Side-chain changes in a nanobody modelled against quinol monooxygenase YgiN

The starting design is a 112-residue nanobody that rests mainly on a helical surface of its target, the quinol monooxygenase YgiN from Eubacteriales. All structures and binding outcomes described here come from computation, not experiment.

Target sequence: MIIDLIKFTAKTDCIDSAIRAMKTQTAQNRRDEGCLMSHVFQSGRNPAELYMLLGWENREALEKHLAAPHDAEFRADMDDKIAGPPEFFDWTQLV

Starting nanobody: EVQLVESGGGLVQAGGSLRLSCVASGITDSDPVLAWYRQPPGNERDWVATIANEYTAYADSVKGRFTVSRDNAKNTLYLQMNSLEPEDTATYYCWDGIRFIWGQGTLVTVSS

Folding the sequences together gives this model.
Amino acid sequence: MIIDLIKFTAKTDCIDSAIRAMKTQTAQNRRDEGCLMSHVFQSGRNPAELYMLLGWENREALEKHLAAPHDAEFRADMDDKIAGPPEFFDWTQLV
Amino acid sequence: EVQLVESGGGLVQAGGSLRLSCVASGITDSDPVLAWYRQPPGNERDWVATIANEYTAYADSVKGRFTVSRDNAKNTLYLQMNSLEPEDTATYYCWDGIRFIWGQGTLVTVSS
Repeated sequence: MIIDLIKFTAKTDCIDSAIRAMKTQTAQNRRDEGCLMSHVFQSGRNPAELYMLLGWENREALEKHLAAPHDAEFRADMDDKIAGPPEFFDWTQLV
Repeated sequence: EVQLVESGGGLVQAGGSLRLSCVASGITDSDPVLAWYRQPPGNERDWVATIANEYTAYADSVKGRFTVSRDNAKNTLYLQMNSLEPEDTATYYCWDGIRFIWGQGTLVTVSS
């Protein structure tokens, strides 16, 4: 399983709209071929810090998702809601 | 540092063709996601096309007329635009979908 973890830091006045956009994207992600999980989390310490956790069957499924129109729409929609570039985490599942 | 530089914009007659280039500098690894967006005068930025490795996708308004491609050896993204219409008039931006980096844009003007 390919793990893709992304941190979005929302602008203070955009937290709710960023969450709505991420919820919509999560529902669309779950319909993509080879999507094994798609979840959105909000930091308990800083409500502007939002995380998307994705699991993909293989790299082909991930790359097809990255080219999907709904992902391009999500990325454009999020661009004006985030305080800076998203942070990507290259993680390996150990258990 | 990563920079994206677009070129190839200009004035073209309706029905004509242009090829845009986007050279990515400062990249030392394969970037799986690159895209073209466009901003018509006085309007918001609209998605045009995305390439992720071998997968491509297009906005309905350009499908069949535009082709996105890349040359990994040159770190260059291309947009071949055929059958251009006045409605295609916009500033075209290259975008790195991993790093969320925009280029400076190249203007395309399609005259009737």

Residues are numbered sequentially along each chain, not by an antibody scheme. In CDR2, Tyr55 and Asn53 hydrogen-bond to the target's Glu60 and Glu63, respectively, while Ala52 lies against its Leu66 and Ala67. In CDR3, Phe100 meets the target's Arg75, Ile82 and Pro86, and Ile98 meets its Phe88. Val33 of CDR1, Trp95 of CDR3 and the framework residues Tyr37, Trp47 and Trp102 complete the interface. Each step modifies the incumbent, the best design so far, and is compared with it.

The binder bearing A57K is predicted to underperform the incumbent. Ala57, in CDR2, only grazes the target's Ala67 and Pro69, and with lysine the complex has no reliable model. A long, charged side chain may fit poorly against this small nonpolar patch.

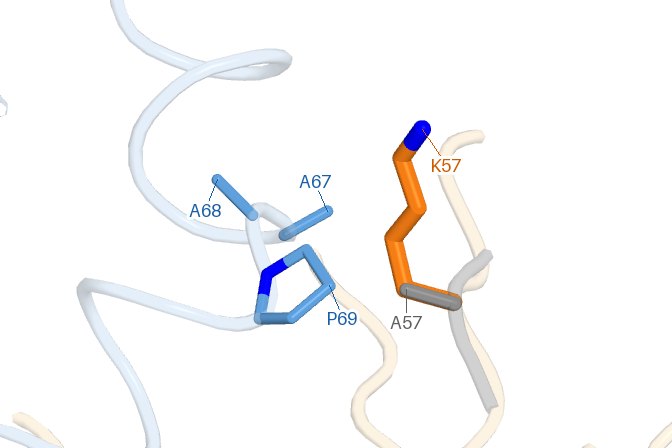
A57K near the target's Ala67 and Pro69, with the old side chain in gray, the new one in orange and target residues in blue. In every panel, a dashed line is a polar contact in that particular model; the description keeps to bonds found in a majority of the models.

I98V in CDR3 is expected to leave affinity for the target intact. Valine, one carbon shorter, still rests on the target's Phe88, and the backbone of the binder's Gly97 gains a hydrogen bond to the target's Arg75. With no net gain, Ile98 stays.

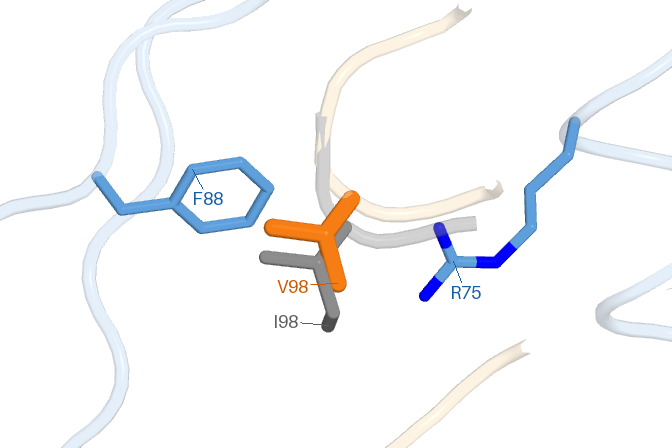
I98V with the target's Arg75 and Phe88.

With A52K and G97W together, the binder is predicted to hold the target less firmly. Ala52 sits against the target's Leu66 and Ala67, whereas Gly97, in CDR3, lies at the fringe of its Arg75 and Phe88. The variant cannot be placed with confidence. Both changes add bulk and could crowd the interface, but their effects cannot be separated.

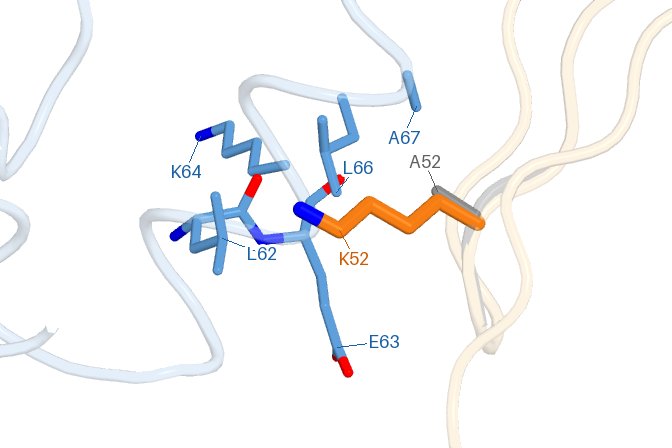
A52K, laid onto the earlier pose, near the target's Glu63, Leu66 and Ala67.

The binder bearing Y55D underperforms the incumbent in the prediction. Besides bonding to the target's Glu60, Tyr55 lies across Glu60, Glu63 and Lys64. Aspartate yields no dependable pose, plausibly because it removes the ring and brings a negative charge toward two glutamates.

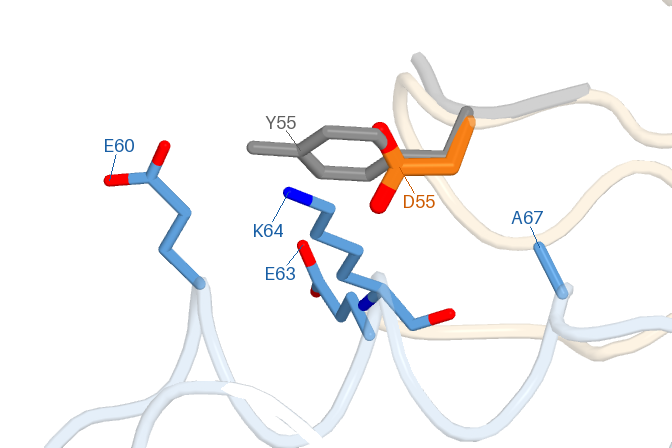
Y55D, laid onto the earlier pose, near the target's Glu60, Glu63 and Lys64.

Y55T is expected to leave affinity about where it was. Threonine gives up the target's Glu60 and Lys64 but touches its Glu63 and Ala67. The binder's Ala57 replaces Ala52 against Ala67, and its Gly97 backbone bonds to the target's Arg75. These new contacts may offset the lost ones, and the incumbent keeps Tyr55.

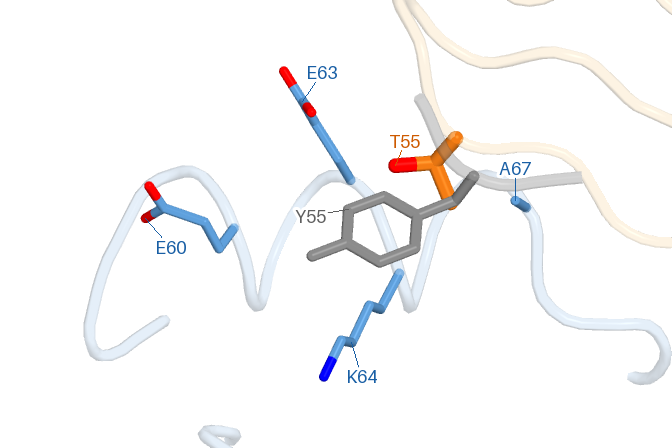
Y55T with the target's Glu60, Glu63, Lys64 and Ala67.

With F100E, the modelled binder holds the target less firmly. The phenylalanine ring covers the target's Arg75, Ile82 and Pro86, while glutamate leaves the binding mode uncertain. A carboxylate probably suits this largely nonpolar site poorly, especially with the target's Asp79 nearby.

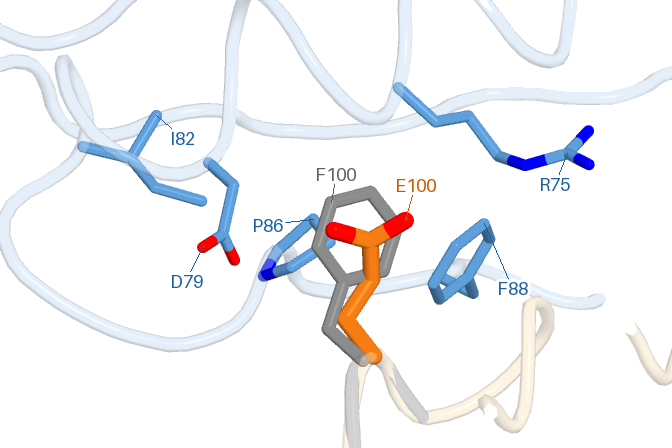
F100E, laid onto the earlier pose, near the target's Arg75, Asp79, Ile82 and Pro86.

The binder bearing Y55Q is computed to fall behind the incumbent. Glutamine can form hydrogen bonds, yet no convincing complex emerges to replace tyrosine's contacts with the target's Glu60, Glu63 and Lys64. A neutral polar group alone seems insufficient.

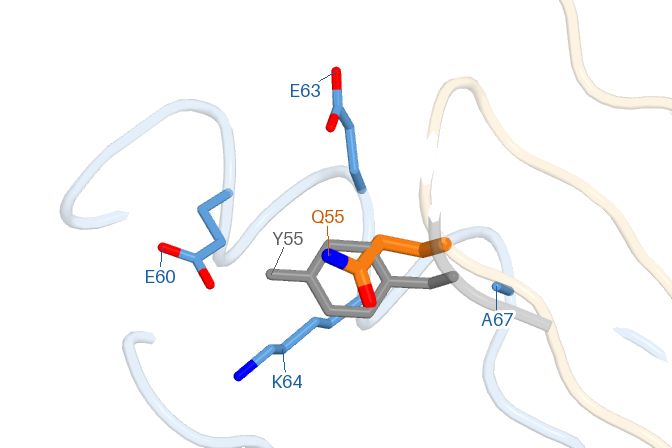
Y55Q near the target's Glu60, Glu63 and Lys64.

Y55L is expected to lower affinity. Leucine offers nonpolar bulk but cannot hydrogen-bond to the target's Glu60, and the pose is again unreliable. Loss of that bond cannot be the whole explanation, since threonine is tolerated without it.

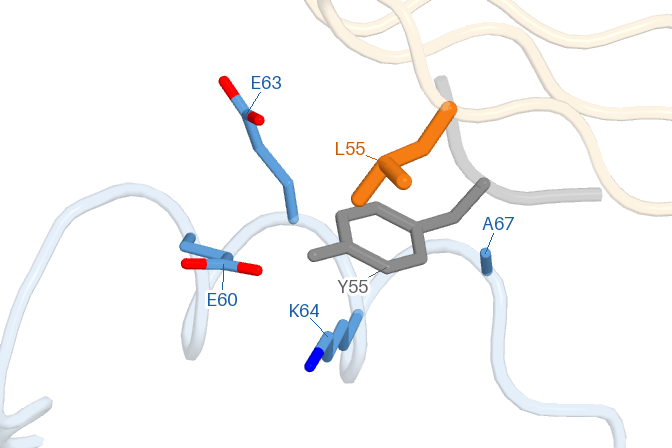
Y55L near the target's Glu60, Glu63 and Lys64.

With F100W, the binder is predicted to hold the target more firmly. Tryptophan retains the target's Arg75, Ile82 and Pro86, reaches its Phe8, Met78, Asp79 and Pro85, and hydrogen-bonds to Asp79. The larger ring and its NH donor appear to suit a nonpolar site with an acidic rim, although the binder's Ile98 loses its packing against the target's Phe88. Trp100 is carried forward.

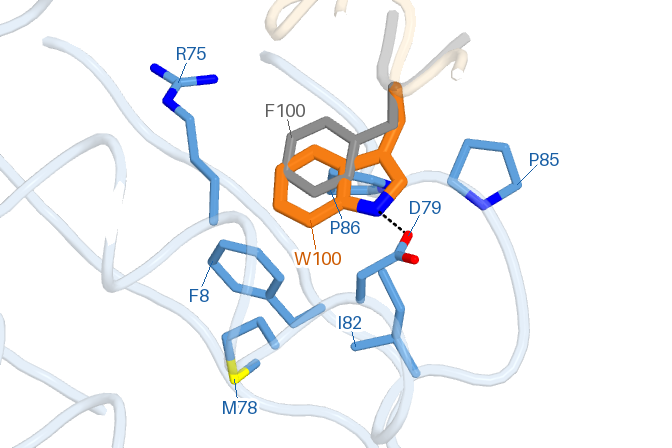
F100W among the target's Phe8, Arg75, Met78, Asp79, Ile82, Pro85 and Pro86.

The binder bearing A57T is predicted to outperform the incumbent. Where alanine hardly reaches the target's Ala67 and Pro69, threonine settles against both and hydrogen-bonds to the Ala67 backbone. It seems to fill the gap without lysine's length or charge. Thr57 joins Trp100 in the incumbent.

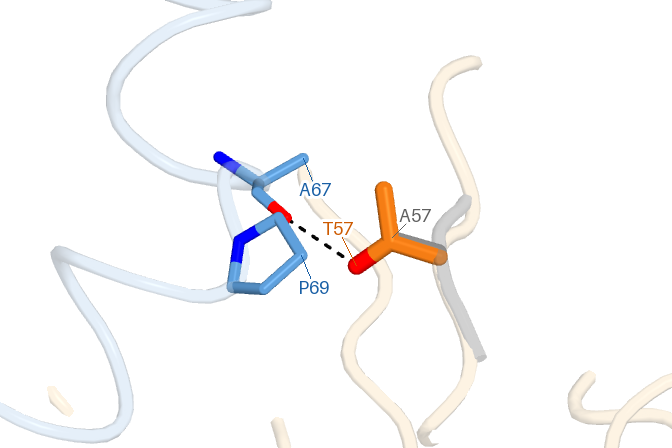
A57T with the target's Ala67 and Pro69.

E54S in CDR2 is expected to leave affinity intact. Neither glutamate nor serine makes lasting contact with the target, which probably explains the indifference. The binder's Trp95 picks up contact with the target's Arg75 in this model, but the change is not kept.

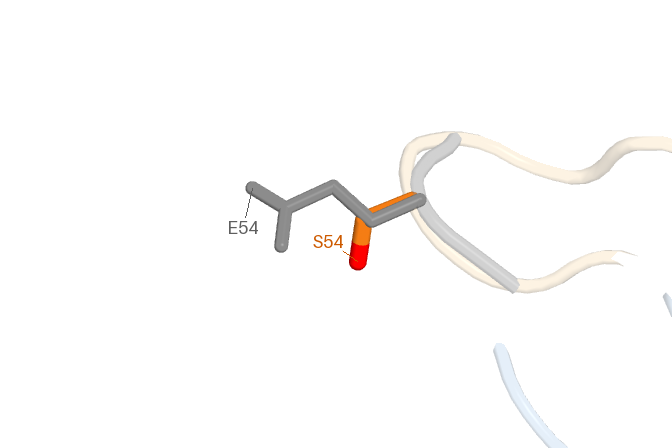
E54S, with no target residue close enough to be drawn.

With G97R, the modelled binder holds the target much less firmly. In the incumbent, the Gly97 backbone hydrogen-bonds to the target's Arg75. Arginine loses that bond and, though it lies against the target's Leu66 and Arg75, brings two positive charges together. Repulsion is a likely cause, and added contact from the binder's Trp95 does not compensate.

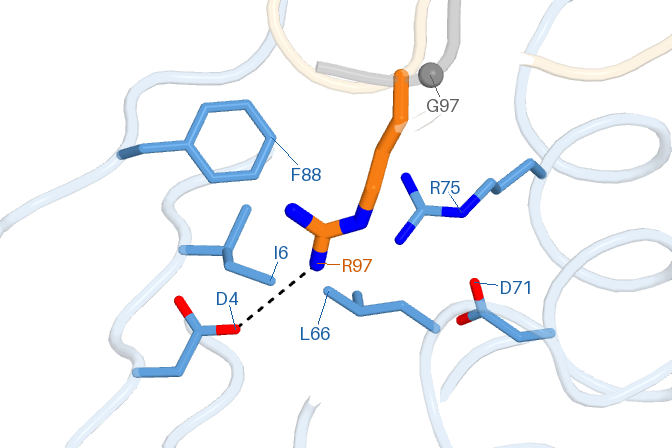
G97R near the target's Leu66, Asp71 and Arg75.

The binder bearing Y55V and W100F is predicted to underperform the incumbent by a wide margin. Val55 touches the target's Glu63, Lys64 and Ala67 but loses Glu60, while Phe100 gives up the target's Pro85 and the hydrogen bond to Asp79. Undoing the earlier gain at position 100 probably contributes, but the share of each change is unknown.

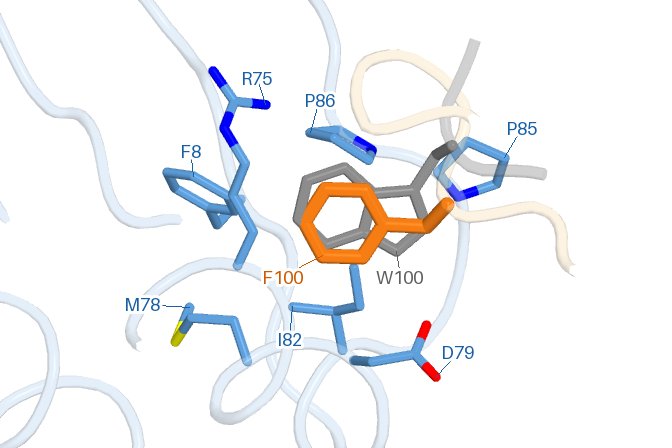
W100F among the target's Arg75, Met78, Asp79, Ile82, Pro85 and Pro86.

G97L is expected to leave affinity essentially unchanged. Leucine preserves the backbone bond to the target's Arg75 and leans on that residue, as does the binder's Trp95, while the binder's Ala52 loses the target's Leu66 and Ala67. The position can apparently accept an uncharged side chain of this size, but Gly97 stays.

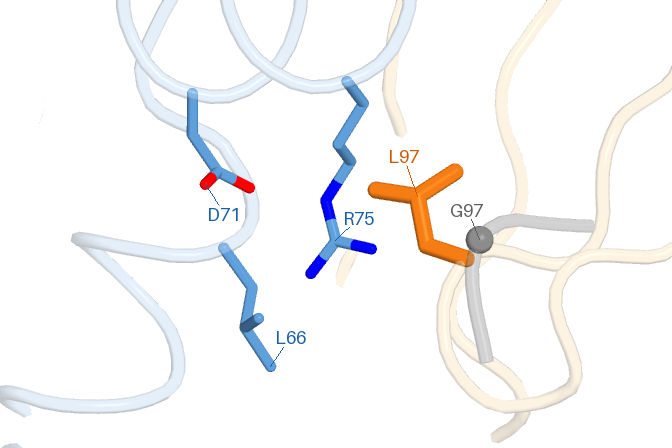
G97L with the target's Leu66, Asp71 and Arg75.

With G97K, the binder is computed to hold the target less firmly. Lysine keeps the backbone bond to the target's Arg75, forms a salt bridge with its Asp71 and bonds to its Leu66 backbone. Like arginine, however, it places a positive charge beside Arg75, which seems to outweigh these additions.

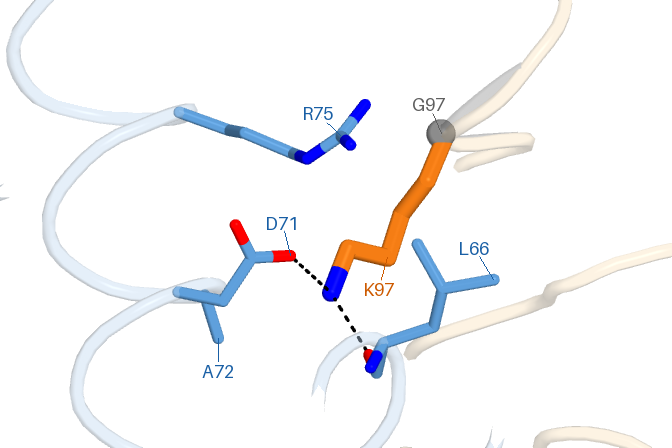
G97K with the target's Leu66, Asp71 and Arg75.

The binder bearing I98L and W100I is predicted to fall far short of the incumbent. Ile98 only brushes the target's Phe88 by this stage, whereas Trp100 spreads from its Arg75 to Pro86 and bonds to Asp79. No trustworthy pose remains. Removing the indole is the likelier cause, though neither change is tested alone.

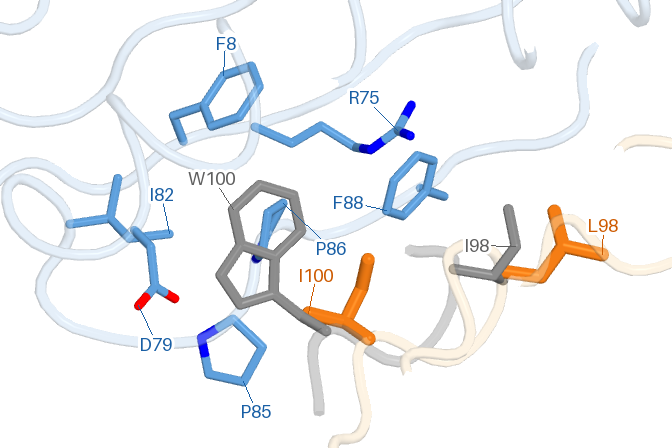
I98L and W100I near the target's Arg75, Asp79, Ile82, Pro86 and Phe88.

Y55K is expected to lower affinity sharply. Lysine might in principle pair with the target's Glu60 or Glu63, but it replaces tyrosine's ring and hydrogen bond without producing a credible complex. The target's Lys64 also lies here, so this mixed surface may favor neither charge.

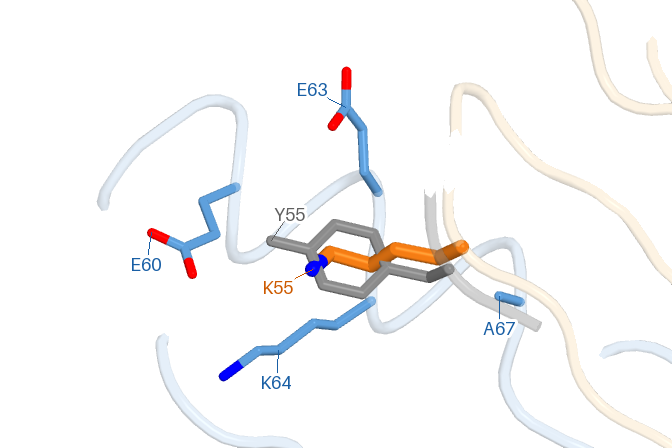
Y55K near the target's Glu60, Glu63 and Lys64.

With P32E and N53G, the binder is predicted to hold the target more firmly. Position 32, in CDR1, has no steady target contact as proline or glutamate, and Gly53 gives up asparagine's hydrogen bond to the target's Glu63, now scarcely touching it. The contacts do not explain the gain, and neither change can be credited alone. Both are kept.

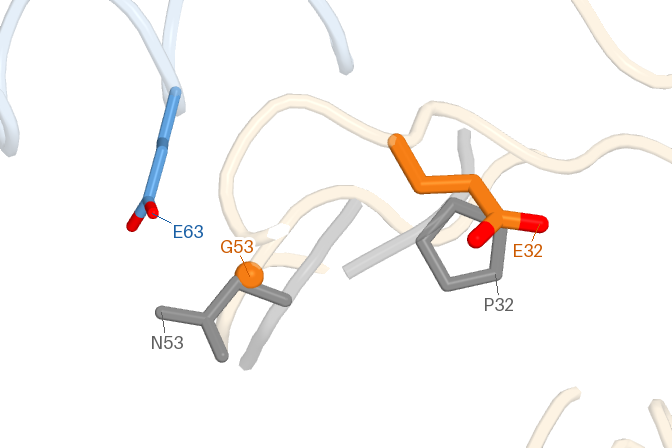
N53G and P32E, with the target's Glu63.

The best design therefore carries P32E, N53G, A57T and F100W. It is predicted to bind far better than the starting design, although its modelled interface is only moderately confident.

Final nanobody: EVQLVESGGGLVQAGGSLRLSCVASGITDSDEVLAWYRQPPGNERDWVATIAGEYTTYADSVKGRFTVSRDNAKNTLYLQMNSLEPEDTATYYCWDGIRWIWGQGTLVTVSS

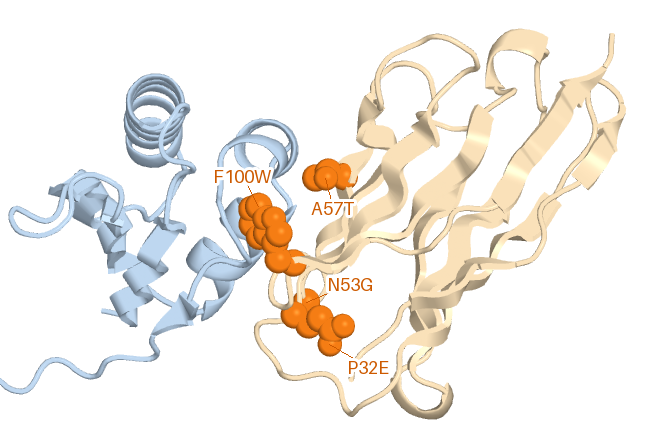
The final complex, with the target in pale blue, the binder in pale orange and the side chains that differ from the start as orange spheres.

The predictions favor a large aromatic side chain with a hydrogen-bond donor at binder position 100, where tryptophan covers the target's Arg75, Met78, Ile82, Pro85 and Pro86 and bonds to Asp79. At position 57 they favor compact, polar threonine, which reaches the backbone of the target's Ala67. Tyrosine suits position 55, against the target's Glu60, Glu63 and Lys64, and only threonine matches it among the replacements tried. The binder's Tyr37, Trp47 and Trp102 support the interface at the target's Pro69, Ala72, Ala76 and Asp79, though they are never varied. Glu32 and Gly53 are favored as a pair, and positions 54 and 98 tolerate serine and valine, respectively.

The models argue against positive charge at binder position 97, beside the target's Arg75, where glycine or leucine serves. They also disfavor either charge, glutamine or leucine at 55, lysine at 57, and glutamate or a smaller ring at 100. On this target, a nearby opposite charge is not enough to make a charged side chain favorable.